The target is an ABC-three component system protein from Sphingomonadaceae.

Target sequence: MTSLSINQKGASAGGDVVARDKVSVTNVYNGAASTLQRLWDRLEEEIRTDTVTRDWVDNLQFFREKVAVDGVVGLEDKLKHAGRASDTLMAMRQKEMFVKLLSRYELFSSAQEILAFCLHRIQHEFDTYISPKLGELTKAEIDAIISERVVYPVINDCGAGVFQLNHGLVLGMIYWLGEQCFVRWHS

Starting minibinder: MTPEERYYERRRAAFVRFGQHLASASDEYDSGGIPSEAEYRAQIRAALDRYRDELRRIDEEAAQ

Here is the predicted structure of the unmutated complex.
Amino acid sequence: MTSLSINQKGASAGGDVVARDKVSVTNVYNGAASTLQRLWDRLEEEIRTDTVTRDWVDNLQFFREKVAVDGVVGLEDKLKHAGRASDTLMAMRQKEMFVKLLSRYELFSSAQEILAFCLHRIQHEFDTYISPKLGELTKAEIDAIISERVVYPVINDCGAGVFQLNHGLVLGMIYWLGEQCFVRWHS
Amino acid sequence: MTPEERYYERRRAAFVRFGQHLASASDEYDSGGIPSEAEYRAQIRAALDRYRDELRRIDEEAAQ
């Protein structure tokens, strides 16, 4: 029962998710995945040798620059405007988990590049699949799309190595991007 | 392919090209084909600008 149920559930959900993930992962692997593996290898060396930098790579600096105001300041108020006030406490904690990860690793240039790629992937998927639907779907439907299109693919593509990305940490990255005005929760 | 499916495919393709440009710049920097960090950073910035421009064009065309 358990292994067959897991296979059927995985195959059914994996059929849609695997087929979409397979296409997305294959395309990313053809272009960016080999770069990610080299960056993970370099990061391990940078950590081992304490090779640090104070310079921000252009990809990561992009996200630290403030974007034009989207009319609401701060993560809590953005979530309230989006009808997600009940998520506020956990969202703030998850965002702080990411901020701590960023602070821990930002001195390593390879970590900056890995984090920047993950953030670009998250913003891309959110703007493609979530943003257009925010006024049309329920919170539960949006949360399911976030898990399917953003959280699990980012864990799969970017979760290797010392970051040990998990569901909560990727949500934290989404919330951080929201606070930085690169992801818009309110329509 | 529906207009909605084409829109999603075009955006995904733009992200794939972005990743390919990043990989190419990284390979050329590692191999010495891009001899300086300044030129490497310029290549990364160009890849980002191209990707953003592609998304903007895709979104504008989908709007009308």
């Amino acid at each position: 029962m358990t292994s067959l149920s897991i296979n059927q559930k995985g195959a059914s959900a994996g059929g849609d998710v695997v087929a979409r993930d397979k296409v997305s992962v294959t395309n990313v692997y053809n272009g960016a995945a080999s770069t990610l593996q080299r960056l993970w290898d370099r990061l391990e060396e940078e950590i081992r040798t304490d090779t640090v930098t104070r310079d921000w790579v252009d990809n990561l600096q992009f996200f630290r620059e403030k974007v034009a105001v989207d009319g609401v300041v701060g993560l809590e108020d953005k979530l309230k405007h989006a009808g997600r006030a009940s998520d506020t406490l956990m969202a703030m904690r998850q965002k702080e988990m990411f901020v701590k990860l960023l602070s821990r690793y930002e001195l390593f240039s390879s970590a900056q590049e890995i984090l920047a790629f993950c953030l670009h992937r998250i913003q891309h998927e959110f703007d493609t699949y979530i943003s257009p639907k925010l006024g049309e779907l329920t919170k539960a439907e949006i949360d399911a799309i976030i898990s399917e299109r953003v959280v699990y693919p980012v864990i799969n593509d970017c979760g290797a190595g010392v970051f040990q990305l998990n569901h909560g940490l990727v949500l934290g990255m989404i919330y951080w991007l929201g606070e930085q005005c690169f992801v818009r929760w309110h329509s | 392919m529906t207009p909605e499916e084409r829109y999603y495919e075009r955006r995904r393709a733009a992200f794939v090209r972005f990743g390919q440009h990043l990989a190419s710049a990284s390979d050329e920097y590692d191999s010495g084909g891009i001899p300086s960090e300044a030129e490497y950073r310029a290549q990364i910035r160009a890849a980002l600008d191209r990707y953003r421009d592609e998304l903007r064009r895709i979104d504008e065309e989908a709007a009308q």

Every structure and every effect on binding described here is a computed estimate, and none has been tested by experiment.

We begin with three edits to the binder: Tyr8→Trp, Ser26→Ile and Leu48→Phe. On its first helix, Tyr8 rests on target Thr128 and Tyr129, and Ser26 grazes Thr35 and Arg38. On its second, Leu48 meets target Phe62. The variant is predicted to bind about as tightly as the starting design, which remains the parent, our best design so far.

The binder shifts. Trp8 lies against target Asp127, Thr128 and Pro132, Ile26 against Thr35, Arg38 and Leu39, and Phe48 against Glu113, Ala116, Phe117 and His120. But binder Glu4 loses its salt bridge to target Lys133, so the larger side chains may simply trade one set of contacts for another.

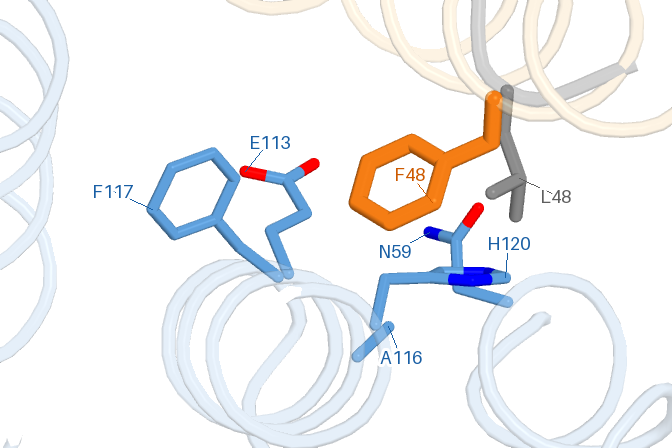
Leu48→Phe near target Glu113, Phe117 and His120, with the old binder laid onto the new pose, the old side chain gray, the new one orange and target residues blue. Each close-up shows one of several predicted models, with close polar atoms joined by dashes; a bond that most other predictions lack is treated as absent in the text.

Next come Phe15→Ser, Ala23→Ser and Arg52→Met. Phe15 nestles among target Phe117, His120, Arg121 and His124, while Ala23 touches Gly31 and Arg52 leans on Phe62. When we examine predicted binding, we find a large loss, and the parent stays. No reliable placement of the binder emerges. Removing a well-surrounded aromatic ring is the natural suspect, though the other edits could contribute.

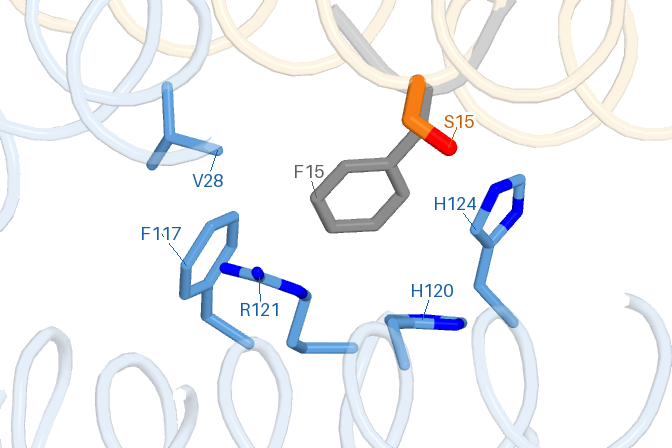
Phe15→Ser, overlaid on the parent's pose, with target Phe117, His120, Arg121 and His124.

Now take Gly19→Ile, Arg41→Lys and Ile44→Val. Gly19 hardly reaches target Gly31 and Ala32, and Ile44 only brushes Asn59. Arg41 hydrogen-bonds to the backbone of target Trp56 and pairs with Asp58. The thing to know about these edits is that they greatly strengthen the modeled interaction, making this variant the parent.

In a shifted pose, Ile19 packs against target Phe117, Lys41 against Asp58 and Val44 against Asn59, while binder Ala23 and Asp27 gain contact with target Thr35. Replacing glycine plausibly fills a gap and steadies the helix, but we cannot divide the credit among the edits.

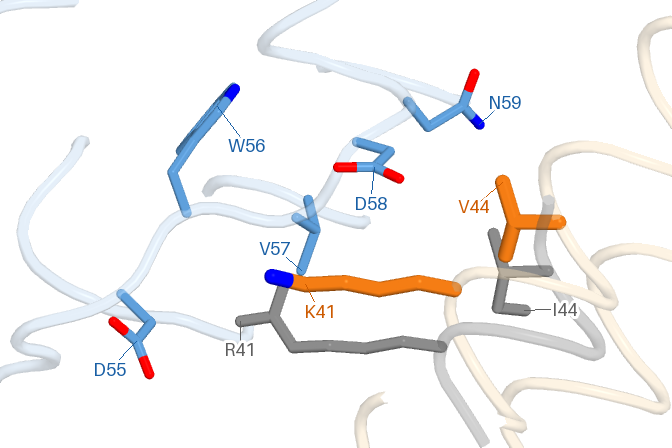
Arg41→Lys and Ile44→Val beside target Trp56, Asp58 and Asn59.

Consider Tyr8→Lys, Phe15→Tyr and Glu37→Lys. Tyr8 still rests on target Thr128 and Tyr129, Phe15 now touches Val28, His120, Arg121 and His124, and Glu37 sits near the like-charged Asp55. The predicted effect on binding is positive, and all three edits carry forward.

Lys8 keeps the same partners, Tyr15 contacts target Tyr29, Arg121 and His124, and Lys37 forms a salt bridge with Asp55. Turning repulsion into attraction is an appealing explanation, although this variant does not isolate it.

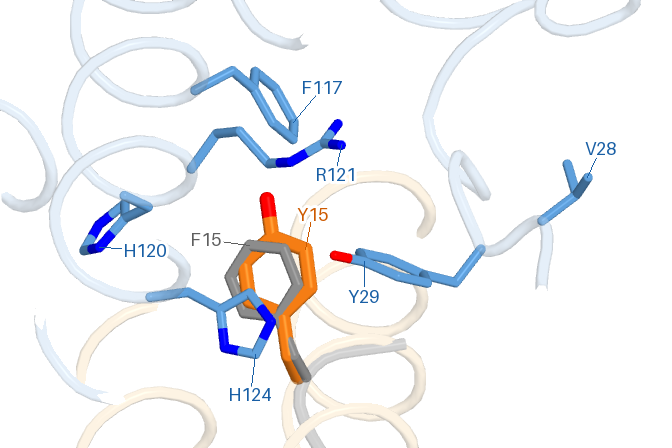
Phe15→Tyr among target Val28, Tyr29, Arg121 and His124.

We turn to Arg11→Val, Val44→Lys and Leu48→Tyr. Arg11 lies along target Thr128 and hydrogen-bonds to it, Val44 sits against Asp58 and Asn59, and Leu48 against Phe62. The modeled complex is far weaker than the parent's, so we keep the parent. There is no dependable pose to inspect. Valine cannot supply arginine's side-chain hydrogen bond, and lysine and tyrosine may fit poorly where compact nonpolar groups sat.

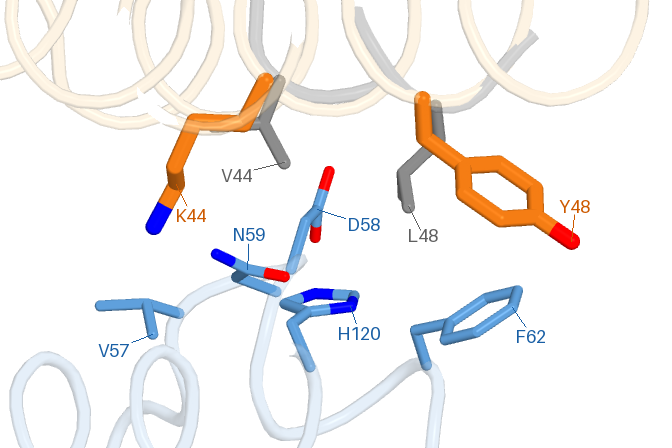
Leu48→Tyr and Val44→Lys, overlaid on the parent's pose, with target Asp58, Asn59 and Phe62.

The next variant combines Tyr15→Trp, Tyr40→Phe and Arg45→Phe. Tyr15 lies among target Tyr29, Arg121 and His124. Tyr40 touches target Val57 and hydrogen-bonds to Glu113, while Arg45 has no lasting partner. For binding, the computed result is a heavy loss, and the edits are dropped. The binder's position is again uncertain. Tryptophan may be too bulky for its site, and phenylalanine lacks the hydroxyl that reached Glu113.

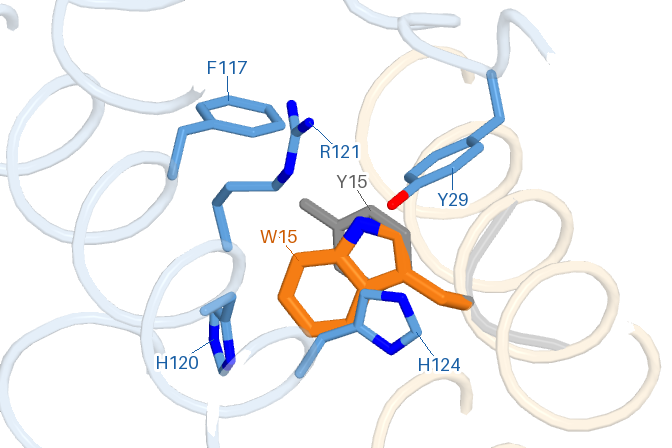
Tyr15→Trp, overlaid on the parent's pose, with target Tyr29, Arg121 and His124.

Now we have Arg11→Gln, Tyr15→Leu and Asp30→Leu. Arg11 holds target Thr128, Tyr15 meets Tyr29, Arg121 and His124, and Asp30 forms salt bridges with Arg38 and Arg42. These edits are predicted to weaken the interaction severely, and the parent stands. No trustworthy pose appears. A positive charge, an aromatic ring and a negative charge all vanish at once, and any of them could matter.

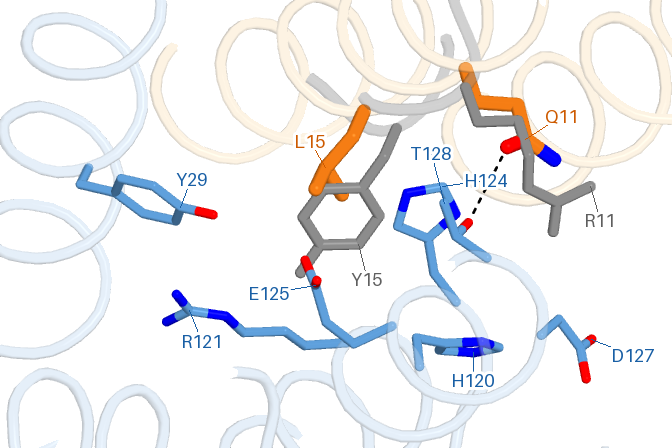
Tyr15→Leu and Arg11→Gln with target Arg121, His124, Asp127 and Thr128.

What about Lys8→Asp, Val44→Phe and Leu48→Ala? Lys8 rests on target Thr128 and Tyr129, Val44 on Asp58 and Asn59, and Leu48 on Phe62. The expected effect on binding is negative, so the parent is retained. Asp8 preserves its neighbors, but Phe44 touches only Asn59, and Ala48 has no stable contact. The loss of packing along the binder's second helix is a likely cause.

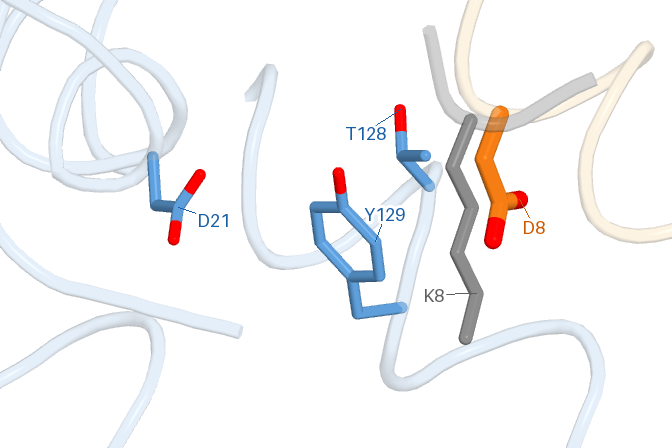
Lys8→Asp beside target Thr128 and Tyr129.

Here is a single edit, Arg12→Asp. In the parent, Arg12 hydrogen-bonds to the backbone of target Ser24. The variant is predicted to bind more tightly, and it becomes the parent.

The pose adjusts, and Asp12 hydrogen-bonds to target His124 and Tyr129, also packing against the tyrosine. Binder Ile19 picks up target Val28, though binder Lys8 comes near the like-charged Lys133. This time the gain belongs to one edit, probably because a short carboxylate is well placed to accept hydrogen bonds from those rings.

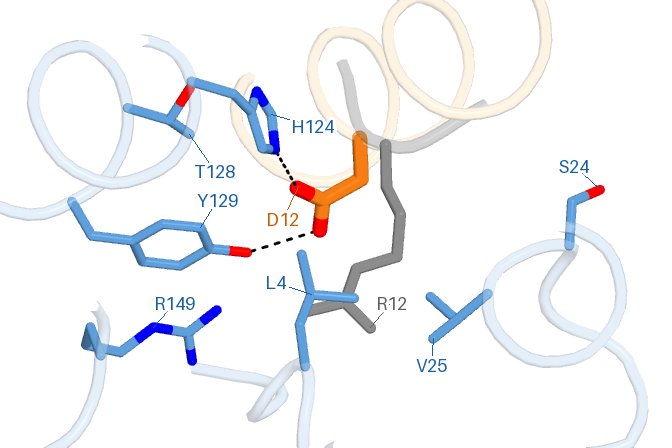
Arg12→Asp with target Ser24, His124 and Tyr129.

Next are Arg11→Lys, Val16→Ala and Lys37→Gln. Arg11 hydrogen-bonds to target Thr128, Val16 touches Val25 and Val28, and Lys37 pairs with Asp55. Predicted binding comes out roughly level, and the parent stays.

Lys11 still lies on target Thr128 and forms a salt bridge with Asp127. Ala16 loses its packing, and Gln37 only skims Asp55. Either the new bridge offsets those losses, or the lost contacts contribute little.

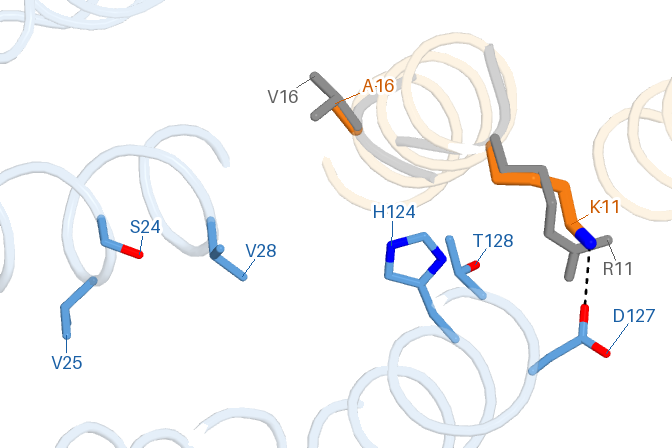
Arg11→Lys and Val16→Ala with target Val25, Val28, Asp127 and Thr128.

Then comes Val16→Tyr alone, at the position facing target Val25 and Val28. This edit leaves the modeled interaction essentially unchanged and is not carried forward. Tyr16 swaps that packing for a hydrogen bond to target Tyr29, while binder Tyr15 loses touch with target His120. Together with the alanine variant, this suggests that position 16 is forgiving.

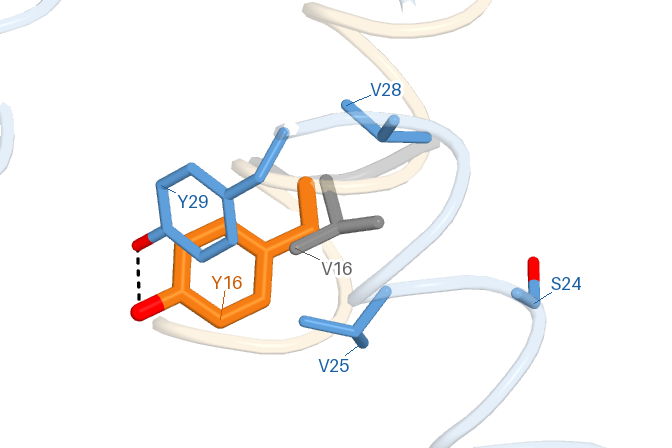
Val16→Tyr near target Val25, Val28 and Tyr29.

With Ile19→Leu, we change the shape of a side chain that touches target Val28 and Phe117. The computed effect on binding is negative, and isoleucine stays. Leu19 keeps Phe117 but meets Ala32 in place of Val28. Since the two residues are isomers, the likely lesson concerns fit: branching close to the backbone seems to suit this space better.

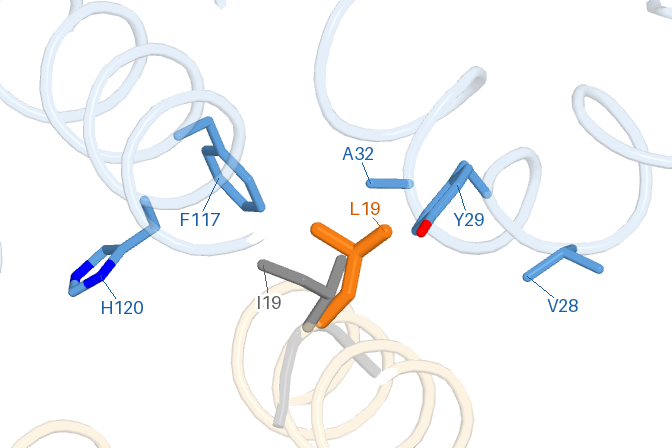
Ile19→Leu among target Val28, Ala32 and Phe117.

Now consider Asp27→Tyr, Lys37→Asn and Leu48→Ile. Asp27 hydrogen-bonds to target Thr35 and forms a salt bridge with Arg38, Lys37 pairs with Asp55, and Leu48 touches Phe62. The complex is predicted to be weaker than the parent's, and we set the variant aside.

The binder moves, leaving Tyr27 merely resting on target Arg38 and Asn37 without a steady partner, while Ile48 retains Phe62. Because the glutamine variant gave up the Asp55 bridge without an overall cost, losing Asp27 is the stronger suspect.

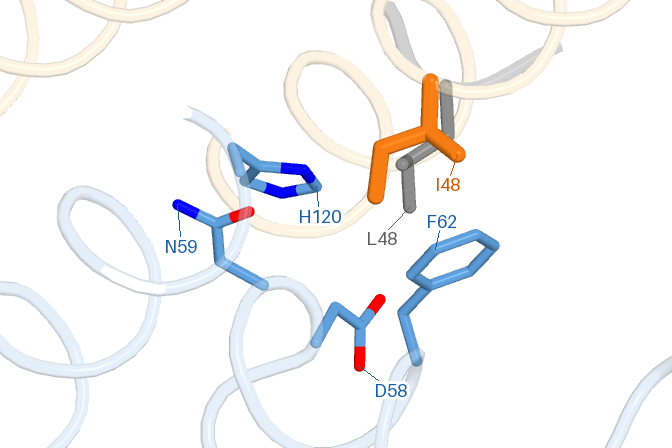
Leu48→Ile near target Asn59 and Phe62.

We move to Asp12→Ser, Asp30→Leu and Tyr40→Asn. Asp12 hydrogen-bonds to target His124 and Tyr129, Asp30 pairs with Arg38 and Arg42, and Tyr40 hydrogen-bonds to Glu113. Here predicted binding falls sharply, and the parent remains.

In the altered pose, Ser12 scarcely reaches its partners and Asn40 has no consistent contact. Leu30 packs against target Arg38, Leu39 and Arg42, with a backbone hydrogen bond to the last, but it cannot form salt bridges. The new packing apparently fails to replace the polar contacts lost along the interface.

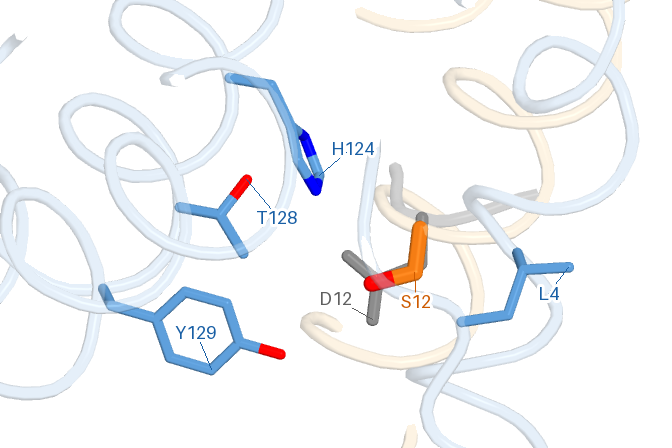
Asp12→Ser beside target His124 and Tyr129.

Take Ser26→Asn. In this parent, Ser26 hydrogen-bonds to target Arg38 and Glu113, and also has a backbone hydrogen bond with Arg38. The edit is expected to leave the interaction about as strong as before, so serine stays. The pose shifts, but Asn26 bonds to both partners and touches target Thr35. An amide, like a hydroxyl, can both donate and accept hydrogen bonds, which probably explains the tolerance.

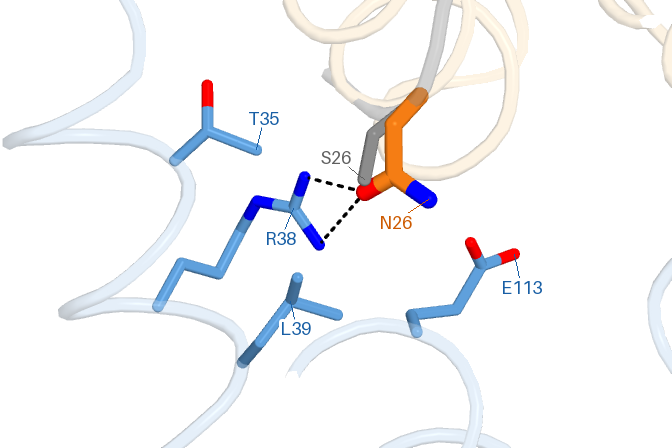
Ser26→Asn with target Thr35, Arg38 and Glu113.

At the same position, Ser26→Asp replaces the serine that links target Arg38 and Glu113. The predicted effect on binding is negative, and the parent is kept.

Asp26 touches target Thr35 and forms salt bridges with Arg38 and Arg42, but the hydrogen bond to Glu113 disappears. Binder Ala23 and Asp27 also lose their packing on Thr35. Since the variants with asparagine and isoleucine held level, the likely problem is a negative charge near Glu113, beside the binder's own Asp27 and Asp30.

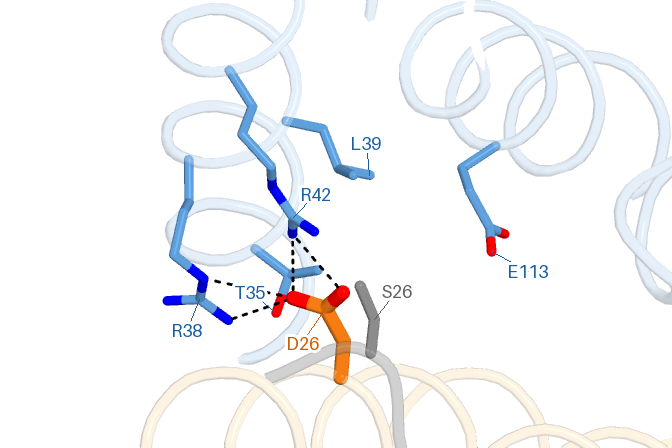
Ser26→Asp with target Arg38, Arg42 and Glu113.

The best design overall is therefore the Arg12→Asp variant, which also carries Tyr8→Lys, Phe15→Tyr, Gly19→Ile, Glu37→Lys, Arg41→Lys and Ile44→Val. It is predicted to bind far better than the starting design, with a confidently modeled interface.

Final sequence: MTPEERYKERRDAAYVRFIQHLASASDEYDSGGIPSKAEYKAQVRAALDRYRDELRRIDEEAAQ

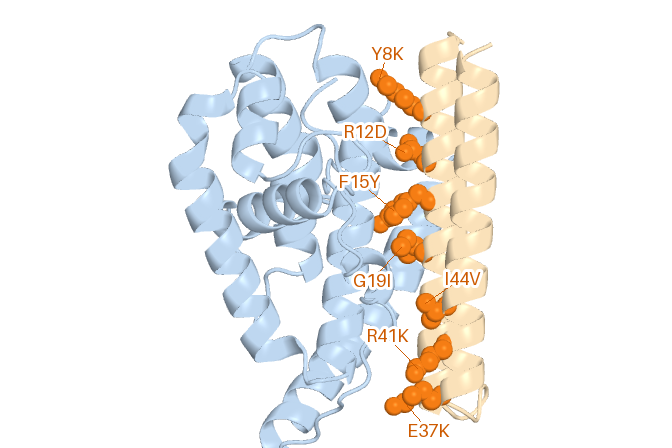
The final complex, with the target pale blue, the binder pale orange and side chains that differ from the start shown as orange spheres.

So what does this target want? On the binder's first helix, the predictions favor aspartate at 12 for target His124 and Tyr129, and isoleucine over leucine at 19 for Val28 and Phe117. These preferences rest on single edits. Combined edits point to tyrosine or phenylalanine at 15 against target His120, Arg121 and His124, arginine or lysine at 11 near Asp127 and Thr128, and aspartates at 27 and 30 facing the patch around Arg38 and Arg42. Position 26 suits serine or asparagine, while 16 is permissive.

On the second helix, the predictions favor tyrosine at 40 reaching target Glu113, lysine at 41 by Asp58, valine at 44 by Asn59 and leucine at 48 by Phe62. Lysine or glutamine serves at 37, near Asp55, though all of this evidence comes from grouped edits.

The models argue against aspartate at 26, despite its salt bridges. More tentatively, they discourage serine, leucine or tryptophan at 15, an uncharged residue at 11, shrinking 48 to alanine, and giving up the polar contacts at 12, 27, 30 and 40.